Target, a response regulator receiver protein from Planctomycetes bacterium K23_9: MALRLKSLTLASFLIPSNRNDWDRHLSAKHNRILIVDDHQDICASMRDILDDVGYEVVVTGNANDALEQVDLTPFDVVLLDYQMPDMNGAALLRIIKQKQKAVTAFLITAYAGSTGAQDALNIGATAVLQKPINVVELLGYLADAERA

Starting design, a 75-residue minibinder: SAHRRALIRKWYILNAREAAKQGDLDQVVEQLRNTFAAGPPSKKELKAIVDVMEIADAPELKQLIKEVREKIDSM

In silico complex, binder last:
Amino acid sequence: MALRLKSLTLASFLIPSNRNDWDRHLSAKHNRILIVDDHQDICASMRDILDDVGYEVVVTGNANDALEQVDLTPFDVVLLDYQMPDMNGAALLRIIKQKQKAVTAFLITAYAGSTGAQDALNIGATAVLQKPINVVELLGYLADAERA
Amino acid sequence: SAHRRALIRKWYILNAREAAKQGDLDQVVEQLRNTFAAGPPSKKELKAIVDVMEIADAPELKQLIKEVREKIDSM
Repeated sequence: MALRLKSLTLASFLIPSNRNDWDRHLSAKHNRILIVDDHQDICASMRDILDDVGYEVVVTGNANDALEQVDLTPFDVVLLDYQMPDMNGAALLRIIKQKQKAVTAFLITAYAGSTGAQDALNIGATAVLQKPINVVELLGYLADAERA
Repeated sequence: SAHRRALIRKWYILNAREAAKQGDLDQVVEQLRNTFAAGPPSKKELKAIVDVMEIADAPELKQLIKEVREKIDSM
């Protein structure tokens, strides 16, 4: 549809869409999430949402800090940015999986369908998510992983 | 809850701003639609939405900017 050929109006934005607010009871499992991404404002906003839902969230800005955290405590979920300067997220995932084999891993990339995305799936990433992440969709994935 | 919806709107506004910096109008529009879908933005949030649209600097957004400014002025 050629919506970009017409001026956008406020009325066109007020048409409701279906969405779900997730009220999650964490099970007896500890639901600890590690986020590895250097975009500070985005990560803080994601942590605020995940904290509100009831997750324990640790944010690190690089692979070295992430590995230090993995050595200190276990994580149930890792969210790994693929594009990092020293070590890409797939390489980081391989190391994390060697240390914590049961971790659920999501790789986050600005570029879908890359060879790096396939490498992440081959080493056991649960999914590859394209930036910008749809936070409602992420909550769904996390809920599914908890039940599995 | 109203608090969680505000957190979600903040998330979408931040992502719209990043898309605007990258010149990705389709993502700006999608993220802003998600913002409004997560509940009516506050006056402060509407001002942030105008800032995002001004960063995007697209003719398709000119009417929307005007209307949001008018809504801000009425609040």

The binder's first helix lay across the target's helical stretch from Asp41 to Val53 and the neighboring Pro132 to Val135. Its second and fourth helices met the target's N-terminal segment around Leu8, Leu10 and Phe13. All structures and outcomes here were computed, not measured.

The first mutant combined L7Y, L14M and E60T. Binder Leu7 had rested on the target's Asp48, Ile49 and Asp52, Leu14 had touched target Asp41, and Glu60 had formed a backbone hydrogen bond with target Leu8. The predicted effect was to reduce binding sharply. No reliable complex emerged, so the cause was unclear, though tyrosine may have been too bulky at position 7.

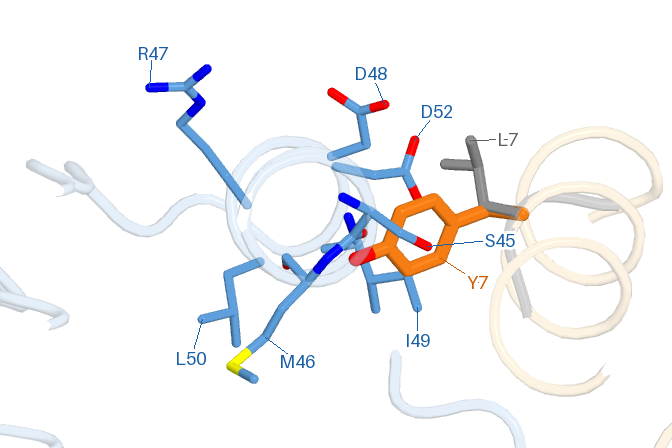
L7Y, laid onto the parent's pose near target Asp48, Ile49 and Asp52, with the old side chain gray, the new one orange and target residues blue. Throughout, dashed lines are the polar contacts of just the one model drawn; the description keeps to bonds found in a majority of the models.

R4W came with L7I, again replacing the leucine over target Ile49. Binder Arg4 had made a salt bridge with target Asp52 and leaned on Val53. Modelled binding was far weaker than in the parent sequence, and the binder could not be placed with confidence. Tryptophan cannot form a salt bridge, and isoleucine branches closer to the backbone than leucine; either could have mattered.

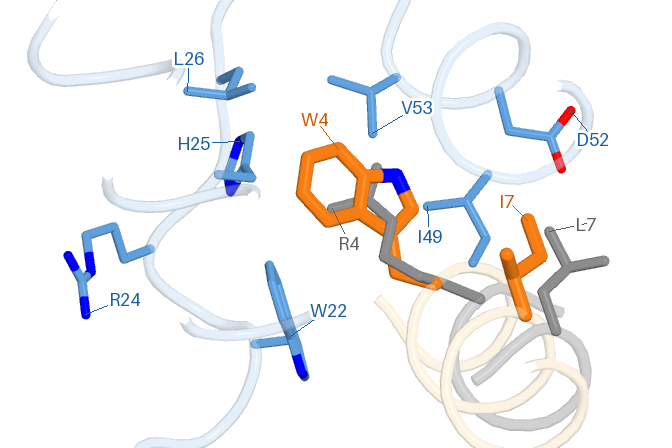
R4W and L7I near target Trp22, Ile49, Asp52 and Val53.

L14F, D26R and Q63M changed the binder's contact with target Asp41, its salt bridge from Asp26 to the target's own Arg4, and a marginal contact near target Leu8. The model indicated severely impaired binding. Phe14 reached target Ile42, but Arg26 found no stable partner, and binder Glu18 lost its hydrogen bond to target His39. The lost polar pairings may have outweighed the added packing.

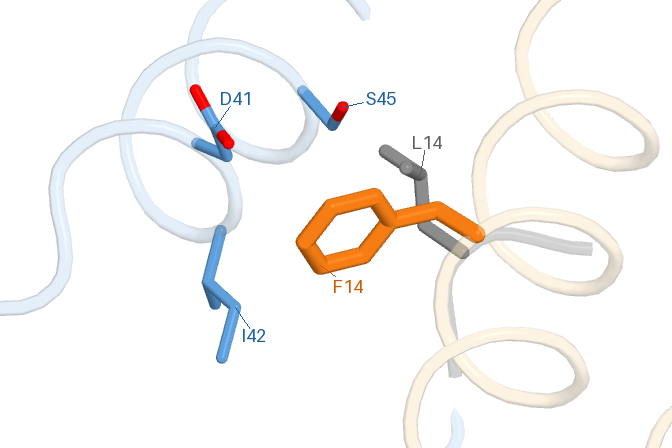
L14F beside target Asp41, Ile42 and Ser45.

L7F and E67K altered the leucine over target Ile49 and a glutamate that lay against target Thr9 and Leu10, hydrogen bonding to the latter's backbone. Per the model, the pair probably impaired recognition greatly. No dependable pose was found, as with the earlier aromatic residue at position 7.

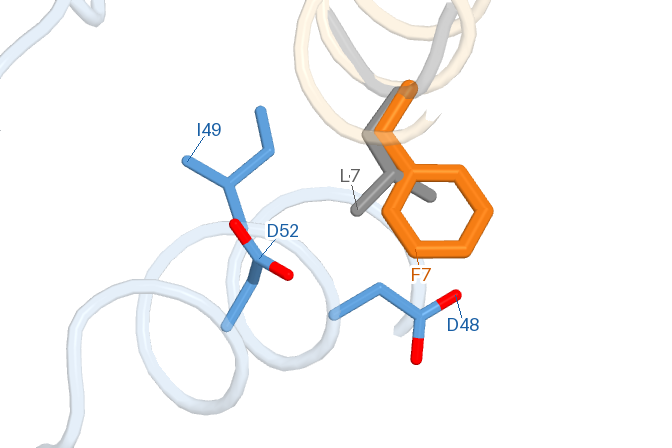
L7F, laid onto the parent's pose, with target Asp48, Ile49 and Asp52.

R4S, L14I and F36M replaced the arginine paired with target Asp52, the leucine beside target Asp41, and a phenylalanine nestled against target Leu10 and Phe13. Predicted binding fell steeply. Ser4 hydrogen bonded to Asp52 without the charge pairing, Ile14 only grazed the target, and Met36 kept Phe13 but lost Leu10. Several thinner contacts probably added up.

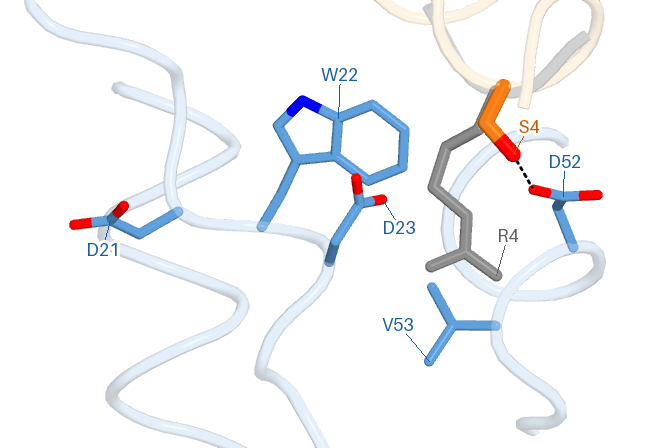
R4S near target Asp52 and Val53.

The next mutant carried K10N, W11F and L32V. Binder Lys10 had brushed target Ser45 and Asp48, and Leu32 had touched target Phe13. Trp11 had occupied a largely hydrophobic pocket of target Ile42, Ser45, Met46, Ile49, Ile133 and Val135, hydrogen bonding to the Ile133 backbone. Computed binding was far stronger, and this became the parent sequence.

Phe11 kept the packing without the hydrogen bond, Val32 stayed on Phe13, and Asn10 remained peripheral. Binder Ile8 and Tyr12 gained contacts with target Ile49 and Val135, respectively. A smaller ring may have let the helix settle closer, although no mutation was tested alone.

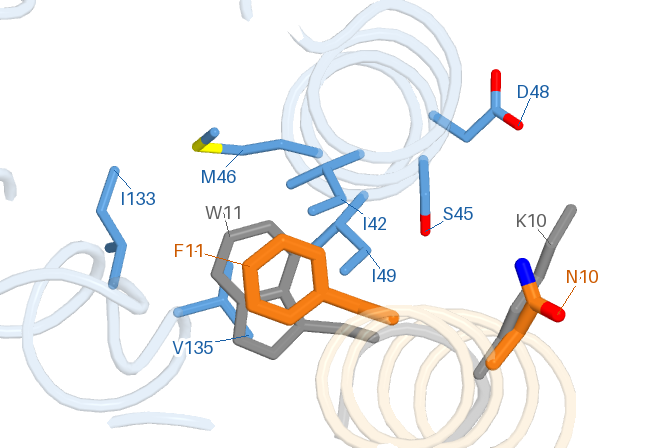
W11F and K10N with target Ile42, Ser45, Met46, Asp48, Ile49, Ile133 and Val135.

L25H and E67R changed a leucine with no lasting target contact and the glutamate at target Thr9 and Leu10. The model showed essentially unaltered binding, and the parent was kept. Arg67 still touched Leu10 but lost the hydrogen bond, while binder Leu64 slipped off target Leu8 and Thr9. Position 67 apparently tolerated a charge reversal, pointing to L7F as the likelier problem in the earlier L7F and E67K pair.

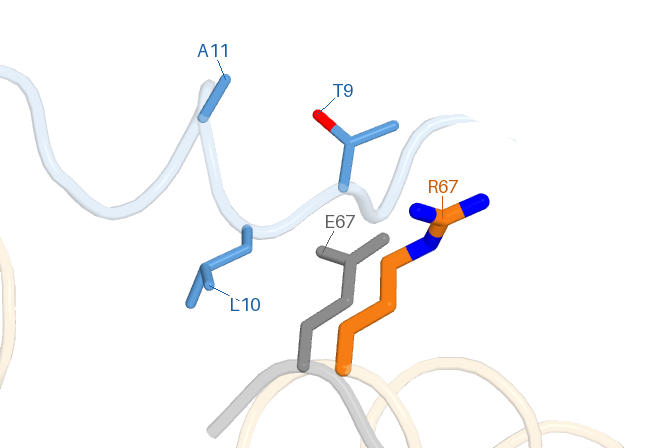
E67R beside target Thr9, Leu10 and Ala11.

R4I, N34S and E67F replaced the salt bridge to target Asp52, a faint contact with target Asn134, and the glutamate bonded to target Leu10. Per the model, recognition probably suffered badly. Ile4 packed against target Trp22, Leu26, Ile49 and Asp52, Phe67 met target Leu10 and Leu14, and Ser34 had no steady partner. Binder Phe36 also lost target Leu10. New hydrophobic contacts seemingly could not make up for the interactions given up.

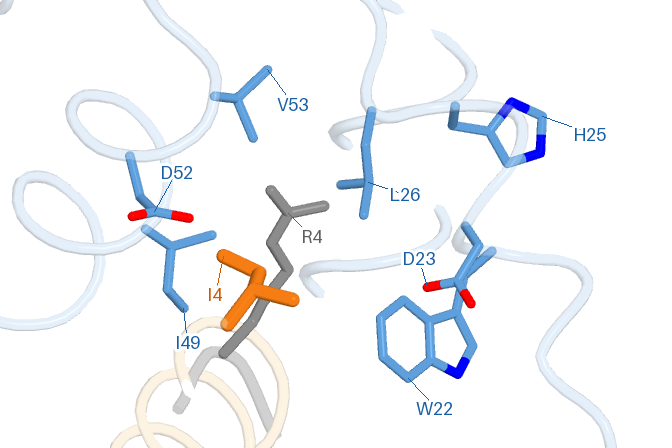
R4I among target Trp22, Leu26, Ile49 and Asp52.

L7I returned with K71Y, changing the leucine over target Ile49 and a lysine lying against target Leu10. The predicted effect was a large loss of binding, with no trustworthy pose. Both mutants containing Ile7 had now behaved this way, suggesting that side-chain shape mattered there as well as hydrophobicity.

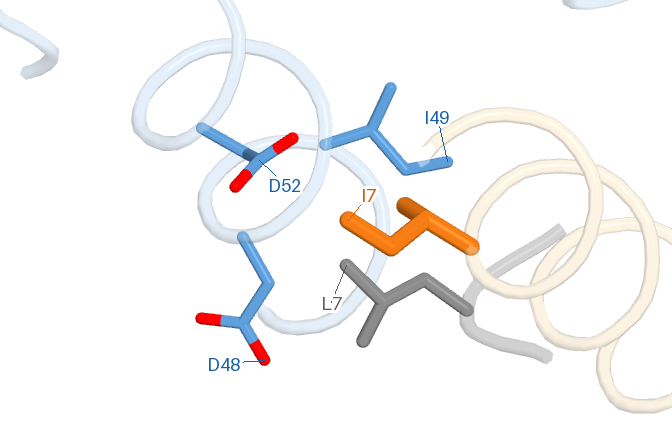
L7I against target Asp48, Ile49 and Asp52.

N10D, F11L and N15L altered a slight contact with target Ser45, the ring in the hydrophobic pocket, and an asparagine touching target Pro132. Modelled binding was much weaker than in the parent sequence, and the binder's placement was uncertain. Leucine may have underfilled the pocket, and Asp10 may have been repelled by nearby target Asp48.

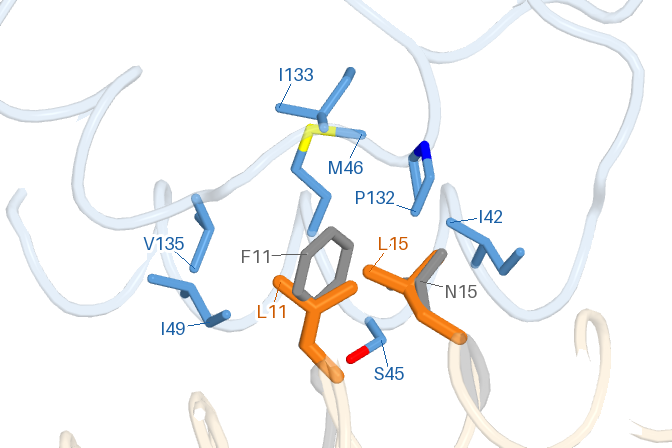
F11L and N15L, laid onto the parent's pose, with target Ile42, Met46, Ile49, Pro132 and Ile133.

F11Y and N15T revisited the pocket ring and the contact with target Pro132. The model indicated improved binding, and this mutant became the parent sequence. Tyr11 kept the packing, restored a hydrogen bond to the target's Ile133 backbone, and bonded through its own backbone to target Ser45. Thr15 touched Pro132 and target Ile42, which binder Leu14 and Glu18 now also reached. Binder Tyr12 exchanged a hydrogen bond to target Asn134 for one to the Val135 backbone. Tyrosine plausibly combined phenylalanine's fit with a hydrogen bond donor like tryptophan's, though Thr15 may have shared the credit.

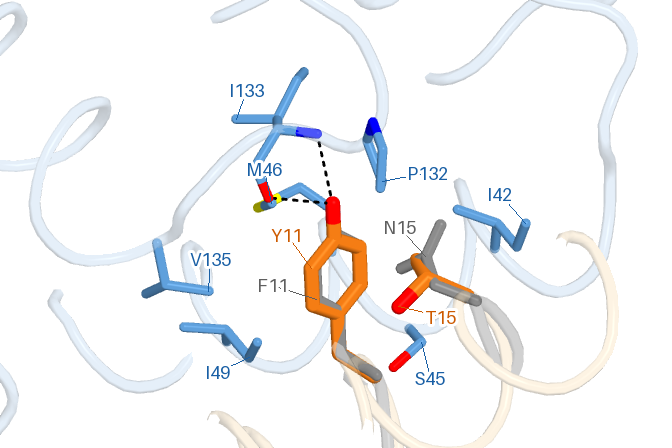
F11Y and N15T with target Ile42, Ser45, Met46, Ile49, Pro132, Ile133 and Val135.

L14I and D26M changed the leucine on target Asp41 and Ile42 and an aspartate that by now only skimmed target Met1. Per the model, recognition probably stayed intact, and the parent was retained. Ile14 kept both contacts and Met26 touched target Leu3, while binder Tyr11 lost its bond to target Ser45. Position 14 seemed to accept either isomer in this background.

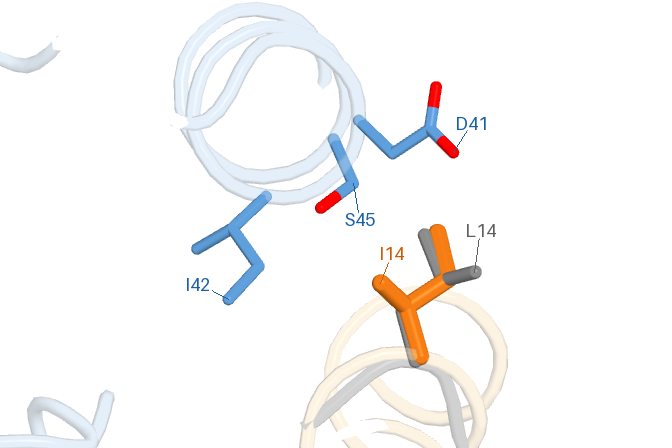
L14I beside target Asp41, Ile42 and Ser45.

L7V, E18Q and Q27N replaced binder residues resting on the target's Asp48, Ile49 and Asp52, on Ile42, and on Pro132, respectively. Predicted binding dropped markedly. Gln18 and Asn27 kept their partners, but Val7 no longer reached Asp52, making the shorter side chain at position 7 the likeliest cause.

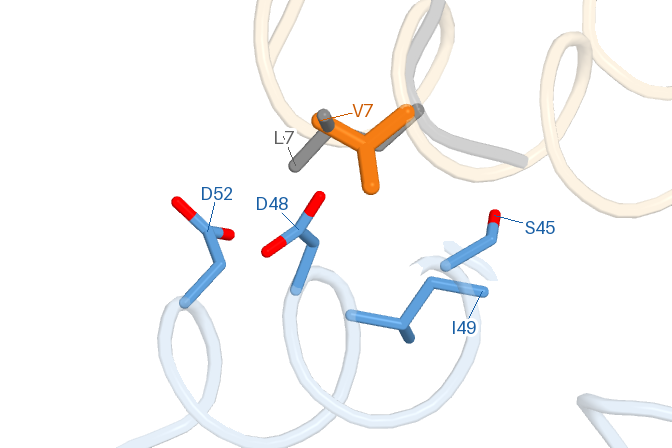
L7V near target Asp48, Ile49 and Asp52.

E18A and E67D shortened the glutamates touching target Ile42 and target Thr9 and Leu10. Computed binding was about as strong as in the parent sequence, which stayed in place. Ala18 scarcely reached Ile42, while Asp67 lost Thr9 but kept the hydrogen bond to Leu10. Neither long side chain appeared essential.

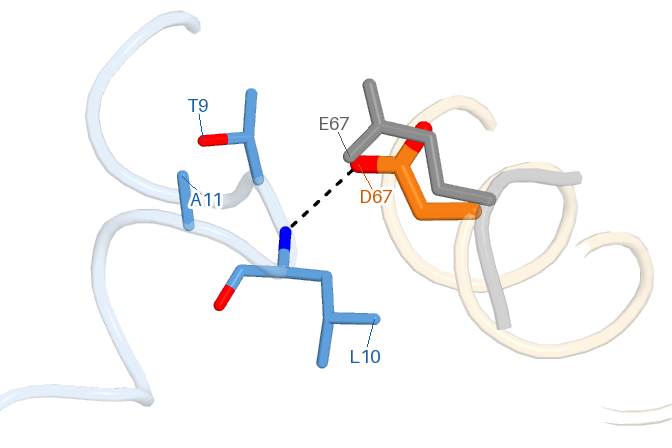
E67D beside target Thr9, Leu10 and Ala11.

I8W, Y12Q and F36I came together. Binder Ile8 had packed among target Trp22, Ile49 and Val135, Tyr12 had held Val135, and Phe36 had covered target Leu10, Phe13 and Leu14. The model indicated heavily impaired binding. Trp8 left Trp22 and Ile49 for target Asn20 and Val136, Gln12 made no consistent contact, and Ile36 lost Leu10. Binder Arg4 also lost contacts, suggesting that the bulky tryptophan had shifted the first helix.

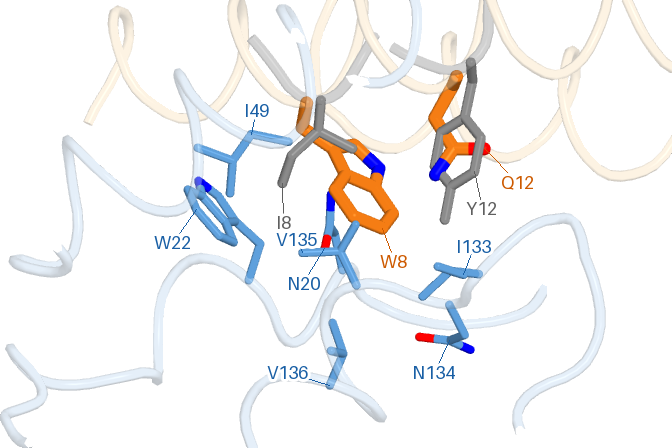
I8W and Y12Q near target Asn20, Trp22, Ile49, Val135 and Val136.

Q27F, F36W and A37I changed the glutamine on target Pro132, the ring on target Leu10, Phe13 and Leu14, and an alanine grazing target Ser17 and Trp22. Per the model, recognition was probably much poorer. Phe27 stayed on Pro132, but Trp36 retained only Phe13, Ile37 had no stable partner, and binder Tyr11 lost its packing on target Ile133. Like methionine and isoleucine before it, tryptophan at position 36 missed Leu10, suggesting that phenylalanine's shape suited this patch.

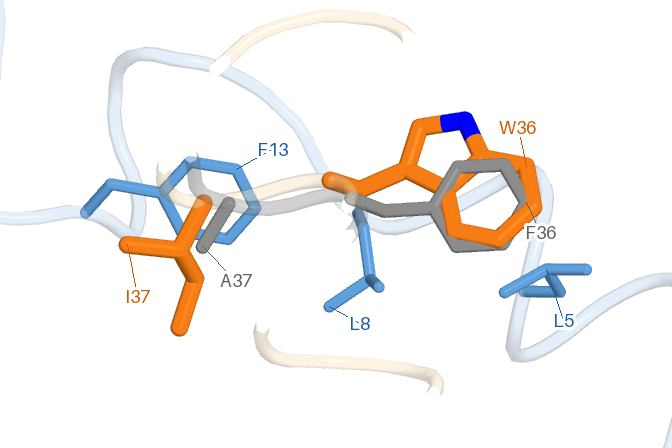
F36W and A37I, with the parent laid onto the new pose, near target Leu5, Leu8 and Phe13.

The best design overall carried K10N, W11Y, N15T and L32V, and was predicted to bind far better than the starting design: SAHRRALIRNYYILTAREAAKQGDLDQVVEQVRNTFAAGPPSKKELKAIVDVMEIADAPELKQLIKEVREKIDSM

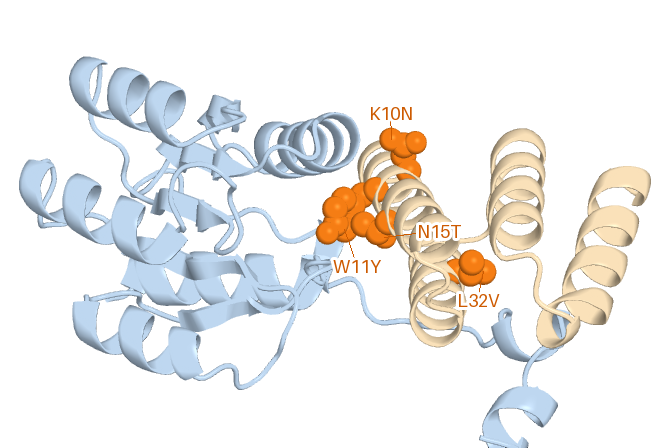
The whole final complex, with the target pale blue, the binder pale orange and side chains differing from the start as orange spheres.

For this target, the predictions favored an aromatic residue at binder position 11, in the pocket lined by target Ile42, Met46, Ile49 and Val135. Tyrosine, which also bonded to the target's Ile133 backbone, did best, paired with Thr15. Around it, they favored Arg4 against target Asp52, Leu7 and Ile8 over target Ile49, and Tyr12 on target Val135. On the second helix, they favored Phe36 across target Leu10, Phe13 and Leu14, with Val32 beside Phe13. Binder positions 14, 18, 25, 26 and 67 each tolerated some change.

The changes to avoid were removing the charge at binder position 4, placing aromatic or beta-branched residues at 7, enlarging 8, and giving up the ring at 11 or 12 or the phenylalanine at 36. Each came alongside other mutations, so these warnings remain inferences from the predictions.